An arginine on a loop of the target, a putative methyltransferase from the Bacteroidota/Chlorobiota group, marks this binding site. The loop joins a helix to a strand, and a 123-residue nanobody lies against all three elements.

Target sequence: MLRSHTFAFMSDLPNWRDNLRREGGHWDDGRWYDIHLERRLPQAVPMLEELAMALPPLPPGATVCDLACGTGNAAATVLDAYPQVELVLLDEDPDLLSIAHEKVGQLTRNAEPLQVAVPSDGAPLPGGPYDLVVASLALHAIVGHEVDPAEAESRYELLFRSVLEPLRPGGHCLIGDHVGTLPLYPQLKAMERAGFTEVDCAWRQDDFFVAGGRKSP

Starting nanobody: EVQLLESGGGEVQPGGSLRLSCAASGFTFSKSVISWYRQAPGKQREWVSTIFRSGVIFYAESVKGRFTISRDNAKNTLYLQMSSLRAEDTAVYYCATDEEGGGSKREDDYDYWGQGTLVTVKP

Backbone model:
């Protein structure tokens, strides 16, 4: 999960968190992380809306993994459209998992946290099988920022192999992210090389995109 | 018929330790999410800790570092090891489960509760 406080306007902000701490304030953990995200990455909200528009049909009881879930924004987006899915919240950071679980717990009782480092070497994601793996603002961070393009392509391909393995036949991977080290087209090629079919971009604005693929039925 | 039975409560000096047990039956224990709650006299019941099917554990901030939740699936028993006990830890401690859900910190989401066991930390 990206928790950047390096954007130019953060150091000039007043201590606005103190002004929002009052009786009944439920916002100092989960929602305040989300408000910081909106102000620092303004495309994140439209991206999540477009991710919702791109969701495949999910019947009741479908199993959905929020990969490197952070504060649970992608999981919450899926639940808004499909409240009867079973969620797995996957992240290595136990504090983020607790925040994500509390956020989605306002919407569902069917969310299980799974504390693991996301495999990026082709090993299968744990906790499957899944009907959908969704990720928001995660893959660029898992792949890393100081990697040449050939190495980035290889890391994306291995990461997509890790996602593909636990998907059920006909299951999907859907990503909302921004380009960083590797442009979108090579990322989509990496997804195809990993074995996904129906790989496509559903939405793009500036560096932000929604894209996905499907495991063969 | 889901049954939860707490035990191990008692009186302890400040700084002391106690281990609470919750014996469970009537459901598939290894596939359940189980929580500890506590209620001090005159206070609302408050969440203490949850252990999930995956083994992930969450703690309330007030007990983090001092309490340890664990489960023994072979014995269908949930534990709460309490150490560095303080006067504010005085409460009736309950275990609770929701055999159909994935876990929650909301007390209303738990359908099955034990009778409770009293922990008193002397001044």
């Amino acid at each position: 999960m990206l928790r950047s406080h390096t954007f130019a306007f953060m150091s000039d902000l007043p201590n606005w968190r103190d002004n929002l701490r009052r009786e009944g304030g439920h916002w100092d953990d989960g929602r305040w992380y989300d408000i910081h995200l909106e102000r620092r990455l303004p495309q994140a909200v439209p991206m999540l809306e477009e991710l919702a528009m791109a969701l495949p049909p999910l019947p009741p009881g479908a199993t959905v993994c929020d990969l490197a879930c952070g504060t649970g924004n992608a999981a919450a987006t899926v639940l808004d459209a499909y409240p009867q899915v079973e969620l797995v919240l996957l992240d290595e950071d136990p504090d983020l998992l607790s925040i994500a679980h509390e956020k989605v717990g306002q919407l569902t009782r069917n969310a299980e946290p799974l504390q693991v480092a996301v495999p990026s070497d082709g090993a299968p994601l744990p906790g499957g099988p899944y009907d959908l793996v969704v990720a928001s603002l995660a893959l660029h961070a898992i792949v890393g920022h100081e990697v040449d393009p050939a190495e980035a392509e290889s890391r994306y391909e291995l990461l997509f192999r890790s996602v593909l393995e636990p998907l059920r036949p006909g299951g999907h991977c859907l990503i909302g992210d921004h380009v960083g080290t590797l442009p979108l087209y090579p990322q989509l090629k990496a997804m195809e090389r990993a074995g996904f079919t129906e790989v496509d971009c559903a939405w793009r604005q500036d560096d932000f995109f929604v894209a996905g693929g499907r495991k063969s039925p | 018929e889901v049954q939860l039975l707490e035990s191990g409560g008692g009186e302890v000096q400040p700084g002391g330790s106690l281990r609470l047990s919750c014996a469970a039956s009537g459901f598939t224990f290894s596939k359940s999410v189980i929580s500890w709650y506590r209620q001090a006299p005159g206070k609302q019941r408050e969440w203490v800790s949850t252990i999930f099917r995956s083994g992930v554990i969450f703690y309330a901030e007030s007990v983090k570092g001092r309490f340890t939740i664990s489960r023994d699936n072979a014995k269908n028993t949930l534990y709460l090891q309490m150490s560095s006990l303080r006067a504010e830890d005085t409460a009736v401690y309950y275990c609770a489960t929701d055999e159909e859900g994935g876990g929650s910190k909301r007390e209303d989401d738990y359908d099955y509760w034990g009778q409770g066991t009293l922990v008193t930390v002397k001044p």

Every structure and every change in binding described here is a computed prediction, not a measurement. Residues are numbered sequentially along each chain, without an antibody numbering scheme.

That arginine, Arg109, initially meets Asp98, Gly102 and Asp109 of the binder's CDR3 loop, while binder Lys105 reaches Ser98 and Glu102 on the target helix. In CDR2, Phe52, Val56 and Phe58 gather around target Pro113, and Arg53 and Ser54 engage target Glu112. Each trial modifies the baseline, the best design so far.

When Arg53Ser and Asp109Ile are introduced together, predicted binding declines sharply. Binder Arg53 forms a salt bridge with target Glu112, and binder Asp109 rests against target Arg109, hydrogen-bonding through its backbone. The mutations remove charges complementary to these partners, but the variant cannot be placed reliably on the target, and neither mutation can be blamed alone.

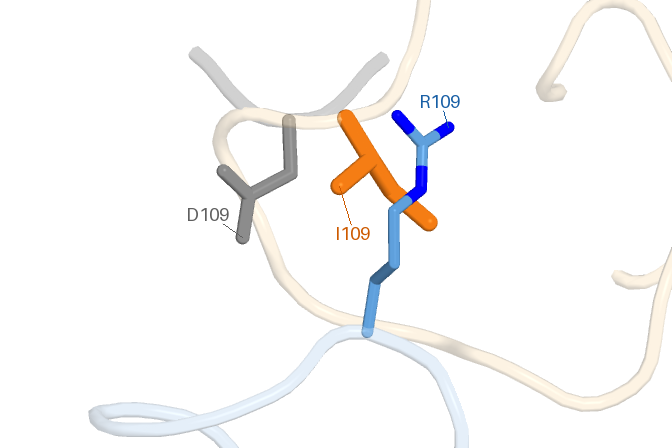
Asp109Ile beside target Arg109, with the old side chain gray, the new one orange and the target blue. These views use one predicted model apiece and draw its polar contacts as dashes; only those that persist from model to model count as bonds in the text.

Benchmarked against the baseline, the Asp98Ala variant ranks higher for predicted binding. Alanine gives up the salt bridge to target Arg109 and only grazes it, and binder Gly102 loses its backbone hydrogen bond to the same arginine. These losses do not explain the gain, though the aspartate may cost more to desolvate than its bridge repays. Ala98 is carried forward.

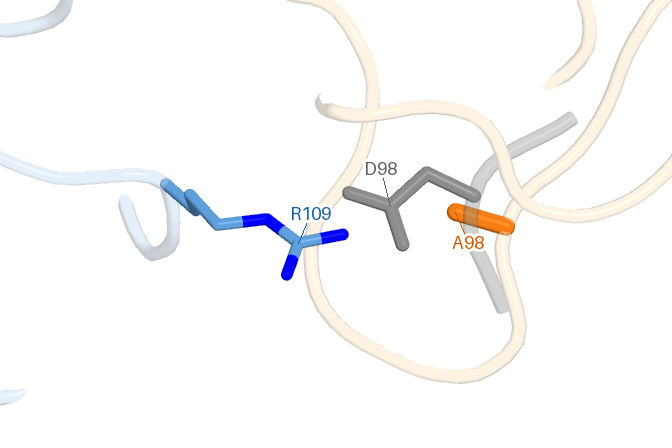
Asp98Ala beside target Arg109.

Should Gly101Thr and Asp111Ile be adopted, the target is expected to be held more weakly. Threonine, like the glycine it replaces in CDR3, merely brushes the target, while isoleucine loses the aspartate's faint contact with target Arg109. The backbone hydrogen bond from binder Asp109 to that arginine also disappears. A stiffer loop or the missing negative charge could be responsible.

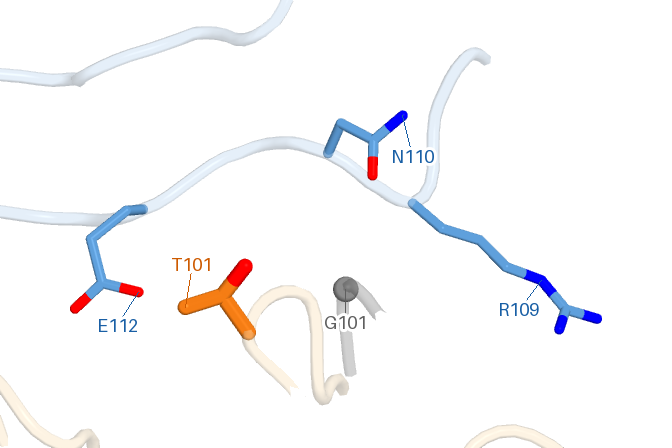
Gly101Thr with target Arg109, Asn110 and Glu112.

Predicted affinity for the Lys105Arg variant goes up. The binder's lysine lies against target Glu102 and forms a salt bridge with it. Arginine preserves this pairing and adds hydrogen bonds to the side chain and backbone of target Ser98, probably because its broad guanidinium group can span neighboring turns of the helix. Binder Gly102 also regains its backbone bond to target Arg109. Arg105 joins the baseline.

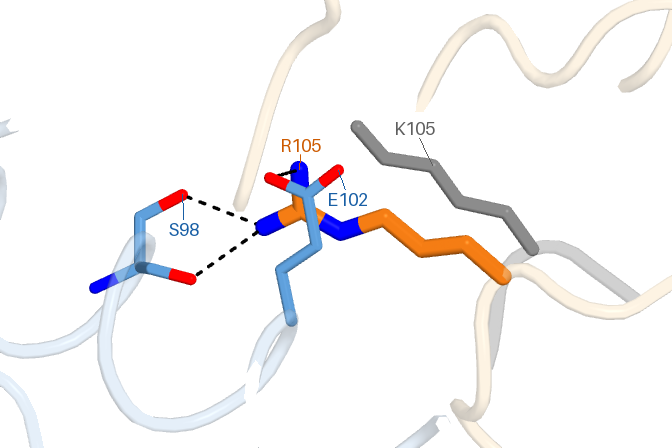
Lys105Arg with target Ser98 and Glu102.

With Phe58Tyr, modelled binding comes out much weaker than for the baseline. The phenylalanine covers target Leu97, Ser98, His101 and Pro113, where helix meets strand. Tyrosine keeps all but Leu97, and binder Arg105 loses its bond to the backbone of target Ser98. The added hydroxyl may be poorly accommodated on this partly nonpolar patch.

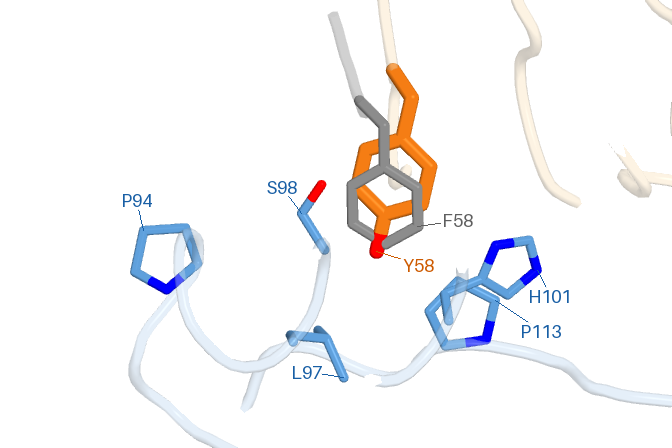
Phe58Tyr with target Leu97, Ser98, His101 and Pro113.

When Phe52Leu is introduced, predicted binding falls steeply. The binder's aromatic ring lies against target His101, Glu112 and Pro113, whereas the leucine variant has no dependable bound arrangement. Hydrophobicity alone appears insufficient here, and the ring's size and flat face may be what matters.

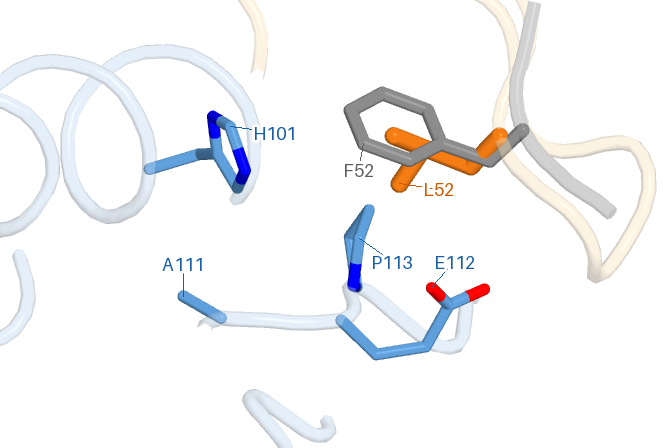
Phe52Leu, overlaid on the earlier design's pose, with target His101, Ala111, Glu112 and Pro113.

Set against the baseline, the Phe58His variant ranks far lower for computed binding. Like tyrosine, histidine retains target Ser98, His101 and Pro113 but lets go of Leu97, and binder Phe52 also loses touch with target Glu112. Both replacements are aromatic, which suggests that their added polarity is the liability.

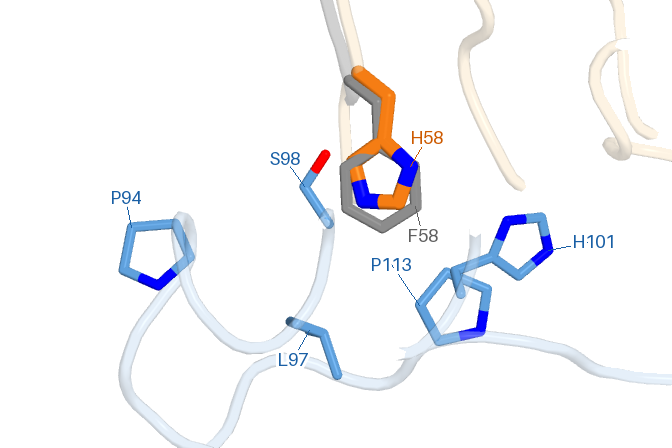
Phe58His with target Leu97, Ser98, His101 and Pro113.

Should Ile34Met be adopted, the target is predicted to be held about as tightly as before. Neither side chain at this CDR1 position makes lasting contact with it. Target Glu112 loses its packing with binder Phe52 and its hydrogen bond with binder Ser54, apparently at little cost. The baseline keeps Ile34.

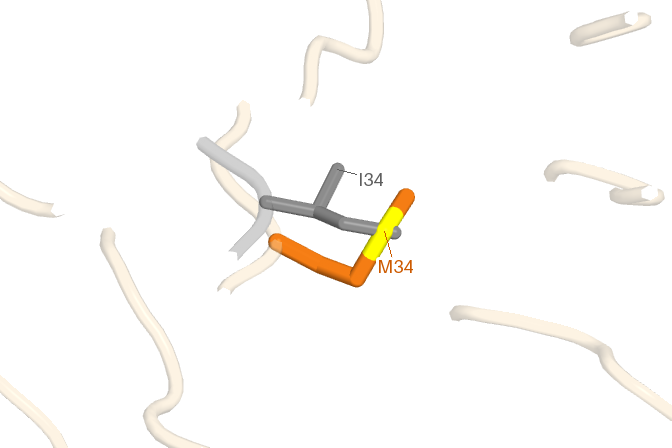
Ile34Met, with no target residue near enough to be drawn.

Predicted affinity for the variant combining Phe52Thr and Ser54His drops a long way. Threonine keeps only target Pro113 among the ring's former partners. Histidine hydrogen-bonds to target Glu112 and leans on it and Leu114, but lacks the serine's bond to the Pro113 backbone. CDR3 also shifts, exchanging backbone bonds to target Arg109 for others to Ala111 and His101. Loss of the ring is a plausible cause, given Phe52Leu, although the histidine may contribute.

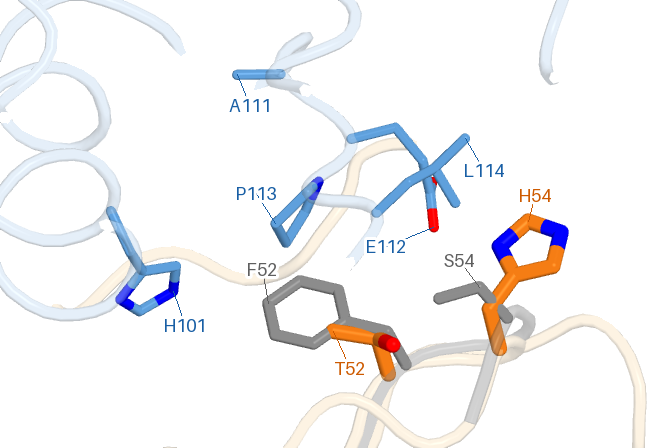
Phe52Thr and Ser54His with target His101, Glu112, Pro113 and Leu114.

With Arg53Asp, computed binding comes out far weaker. In this baseline binder Arg53 only skims target Glu112, yet its replacement leaves no trustworthy model of the complex. Repulsion between the new carboxylate and the glutamate is a reasonable inference. Together with the earlier trial containing Arg53Ser, this hints that positive charge helps here even without a steady salt bridge.

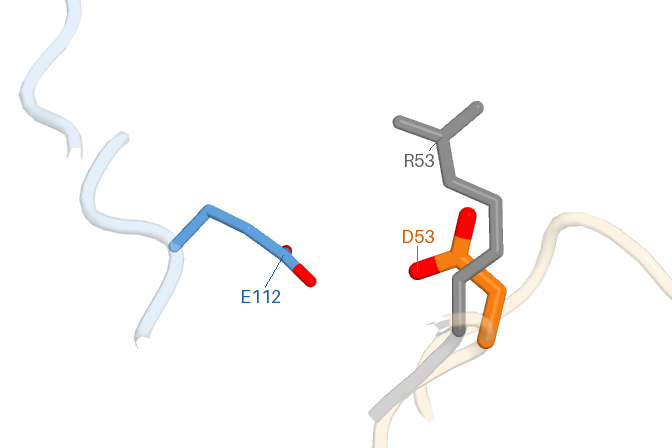
Arg53Asp, overlaid on the earlier design's pose, beside target Glu112.

When Phe58Leu and Ser104Gly are introduced together, predicted binding improves. Leucine stays against target Ser98 and His101 while giving up Leu97 and Pro113, and glycine, like serine, touches the target only lightly. The gains lie nearby: the backbone of binder Gly103 now bonds to target His101 and Arg109, and binder Arg105 trades its bond to the target's Ser98 side chain for one to His101. Glycine may let CDR3 settle closer while leucine keeps position 58 nonpolar, but their contributions cannot be separated. Both are carried forward.

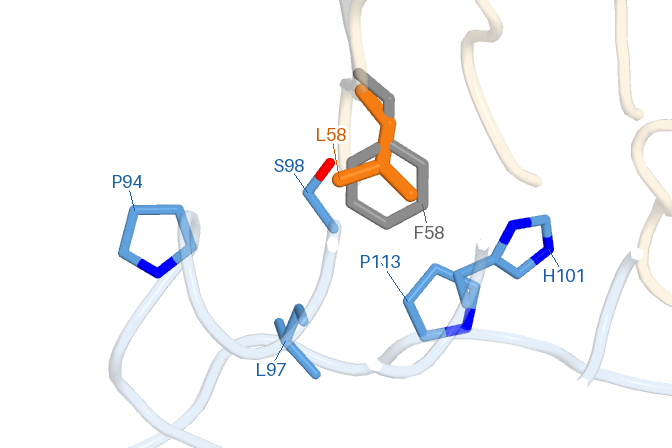
Phe58Leu with target Leu97, Ser98, His101 and Pro113.

Compared with this new baseline, the Gly103Ile variant ranks far lower for predicted binding. The residue keeps its backbone bond to target His101, but both it and binder Gly102 lose their pairing with the backbone of target Arg109. Binder Arg106 also parts from target Leu107. A branched side chain probably resists the loop shape that glycine allows.

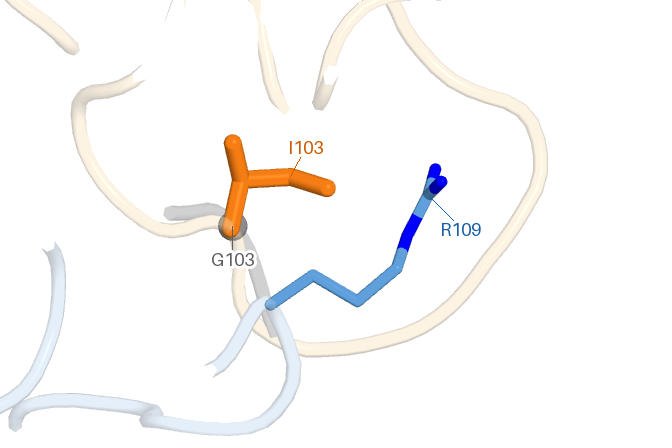
Gly103Ile beside target Arg109.

Should Ser54Thr be adopted, the expected grip on the target is about the same. Threonine preserves the backbone-mediated hydrogen bonds with target Glu112 and Pro113, loses the side-chain bond to Glu112, and adds packing against Leu114. Binder Arg106 meanwhile slips from target Leu107 and Thr108. The gains and losses may offset each other, and Ser54 stays.

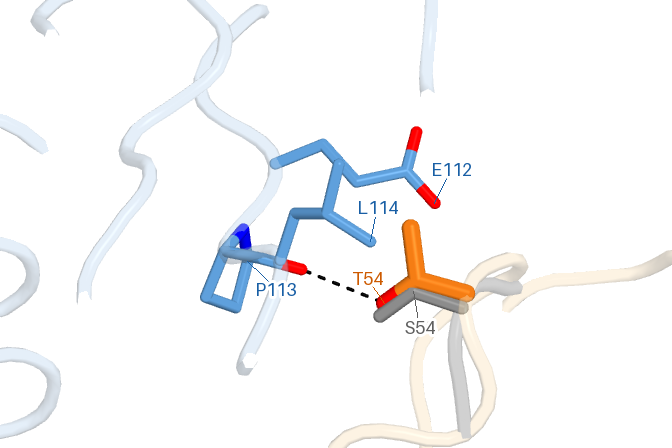
Ser54Thr with target Glu112, Pro113 and Leu114.

Predicted affinity for the variant carrying Gly103Phe and Gly104Ser goes down sharply. Phenylalanine retains the backbone bonds of position 103, and serine settles against target Gly105. Binder Arg105, however, loses its hold on target His101 and its backbone bond to target Gly105. New contacts elsewhere, including its restored bond to target Ser98, evidently do not compensate. Added bulk may displace the loop, though neither mutation is isolated.

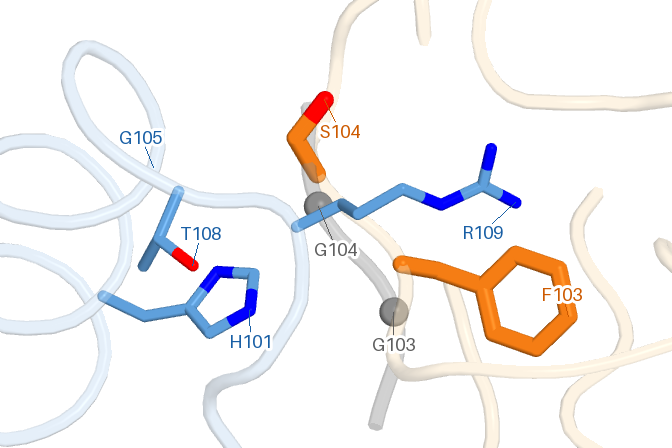
Gly103Phe and Gly104Ser with target His101, Gly105, Thr108 and Arg109.

With Gly102Arg and Arg106Tyr, modelled binding comes out much weaker than for the baseline. The new arginine forms salt bridges with target Glu86 and Glu112 but forfeits the glycine's backbone bond to target Arg109. Tyrosine bonds to the backbone of target Glu102 while abandoning target Leu107 and Thr108. Binder Asp111 also loses a salt bridge to target Arg109, and binder Arg105 its backbone bond to target Gly105. The new charge pairs seem a poor exchange for the loop's previous fit.

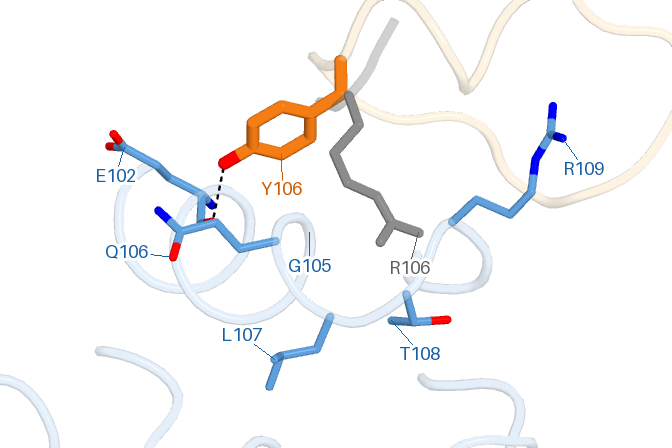
Arg106Tyr with target Glu102, Gly105, Gln106, Leu107 and Thr108.

The best design overall carries Phe58Leu, Asp98Ala, Ser104Gly and Lys105Arg. Its predicted binding is far better than that of the starting nanobody, and its interface is modelled with confidence.

Final nanobody: EVQLLESGGGEVQPGGSLRLSCAASGFTFSKSVISWYRQAPGKQREWVSTIFRSGVILYAESVKGRFTISRDNAKNTLYLQMSSLRAEDTAVYYCATAEEGGGGRREDDYDYWGQGTLVTVKP

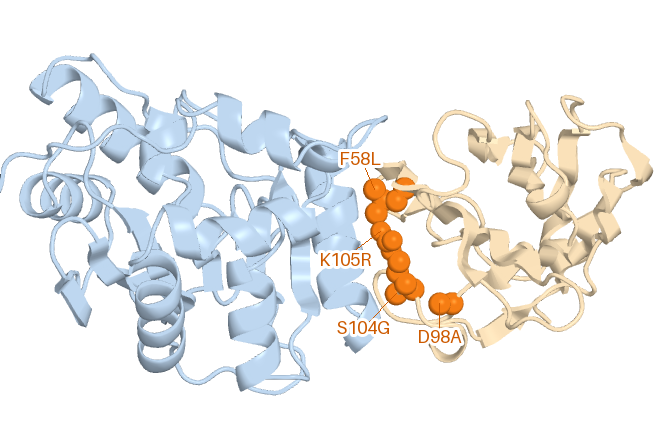
The final complex, with the target pale blue, the binder pale orange and the side chains that differ from the start as orange spheres.

For this target, the predictions favor a binder that combines nonpolar packing in CDR2 with close backbone pairing in CDR3. In CDR2 they favor phenylalanine at 52, against target His101 and Pro113, and a nonpolar residue at 58, where leucine serves when accompanied by Gly104. A small hydroxyl-bearing residue at 54, serine or threonine, suits the target strand, along which the unvaried binder Val56 also lies. Arginine is best retained at 53, near target Glu112.

In CDR3 they favor alanine over aspartate at 98, arginine at 105 to engage the target helix, and glycines from 102 to 104, which appear to let the backbone approach target His101 and Arg109. Binder Glu100, Asp109 and Asp111 complete the surroundings of that arginine, and binder Arg106 covers the end of the helix, although none of these is tested alone. The changes to avoid are smaller, nonaromatic side chains at 52, negative charge at 53, polar rings at 58 and bulk within the glycine stretch, even when it offers new salt bridges.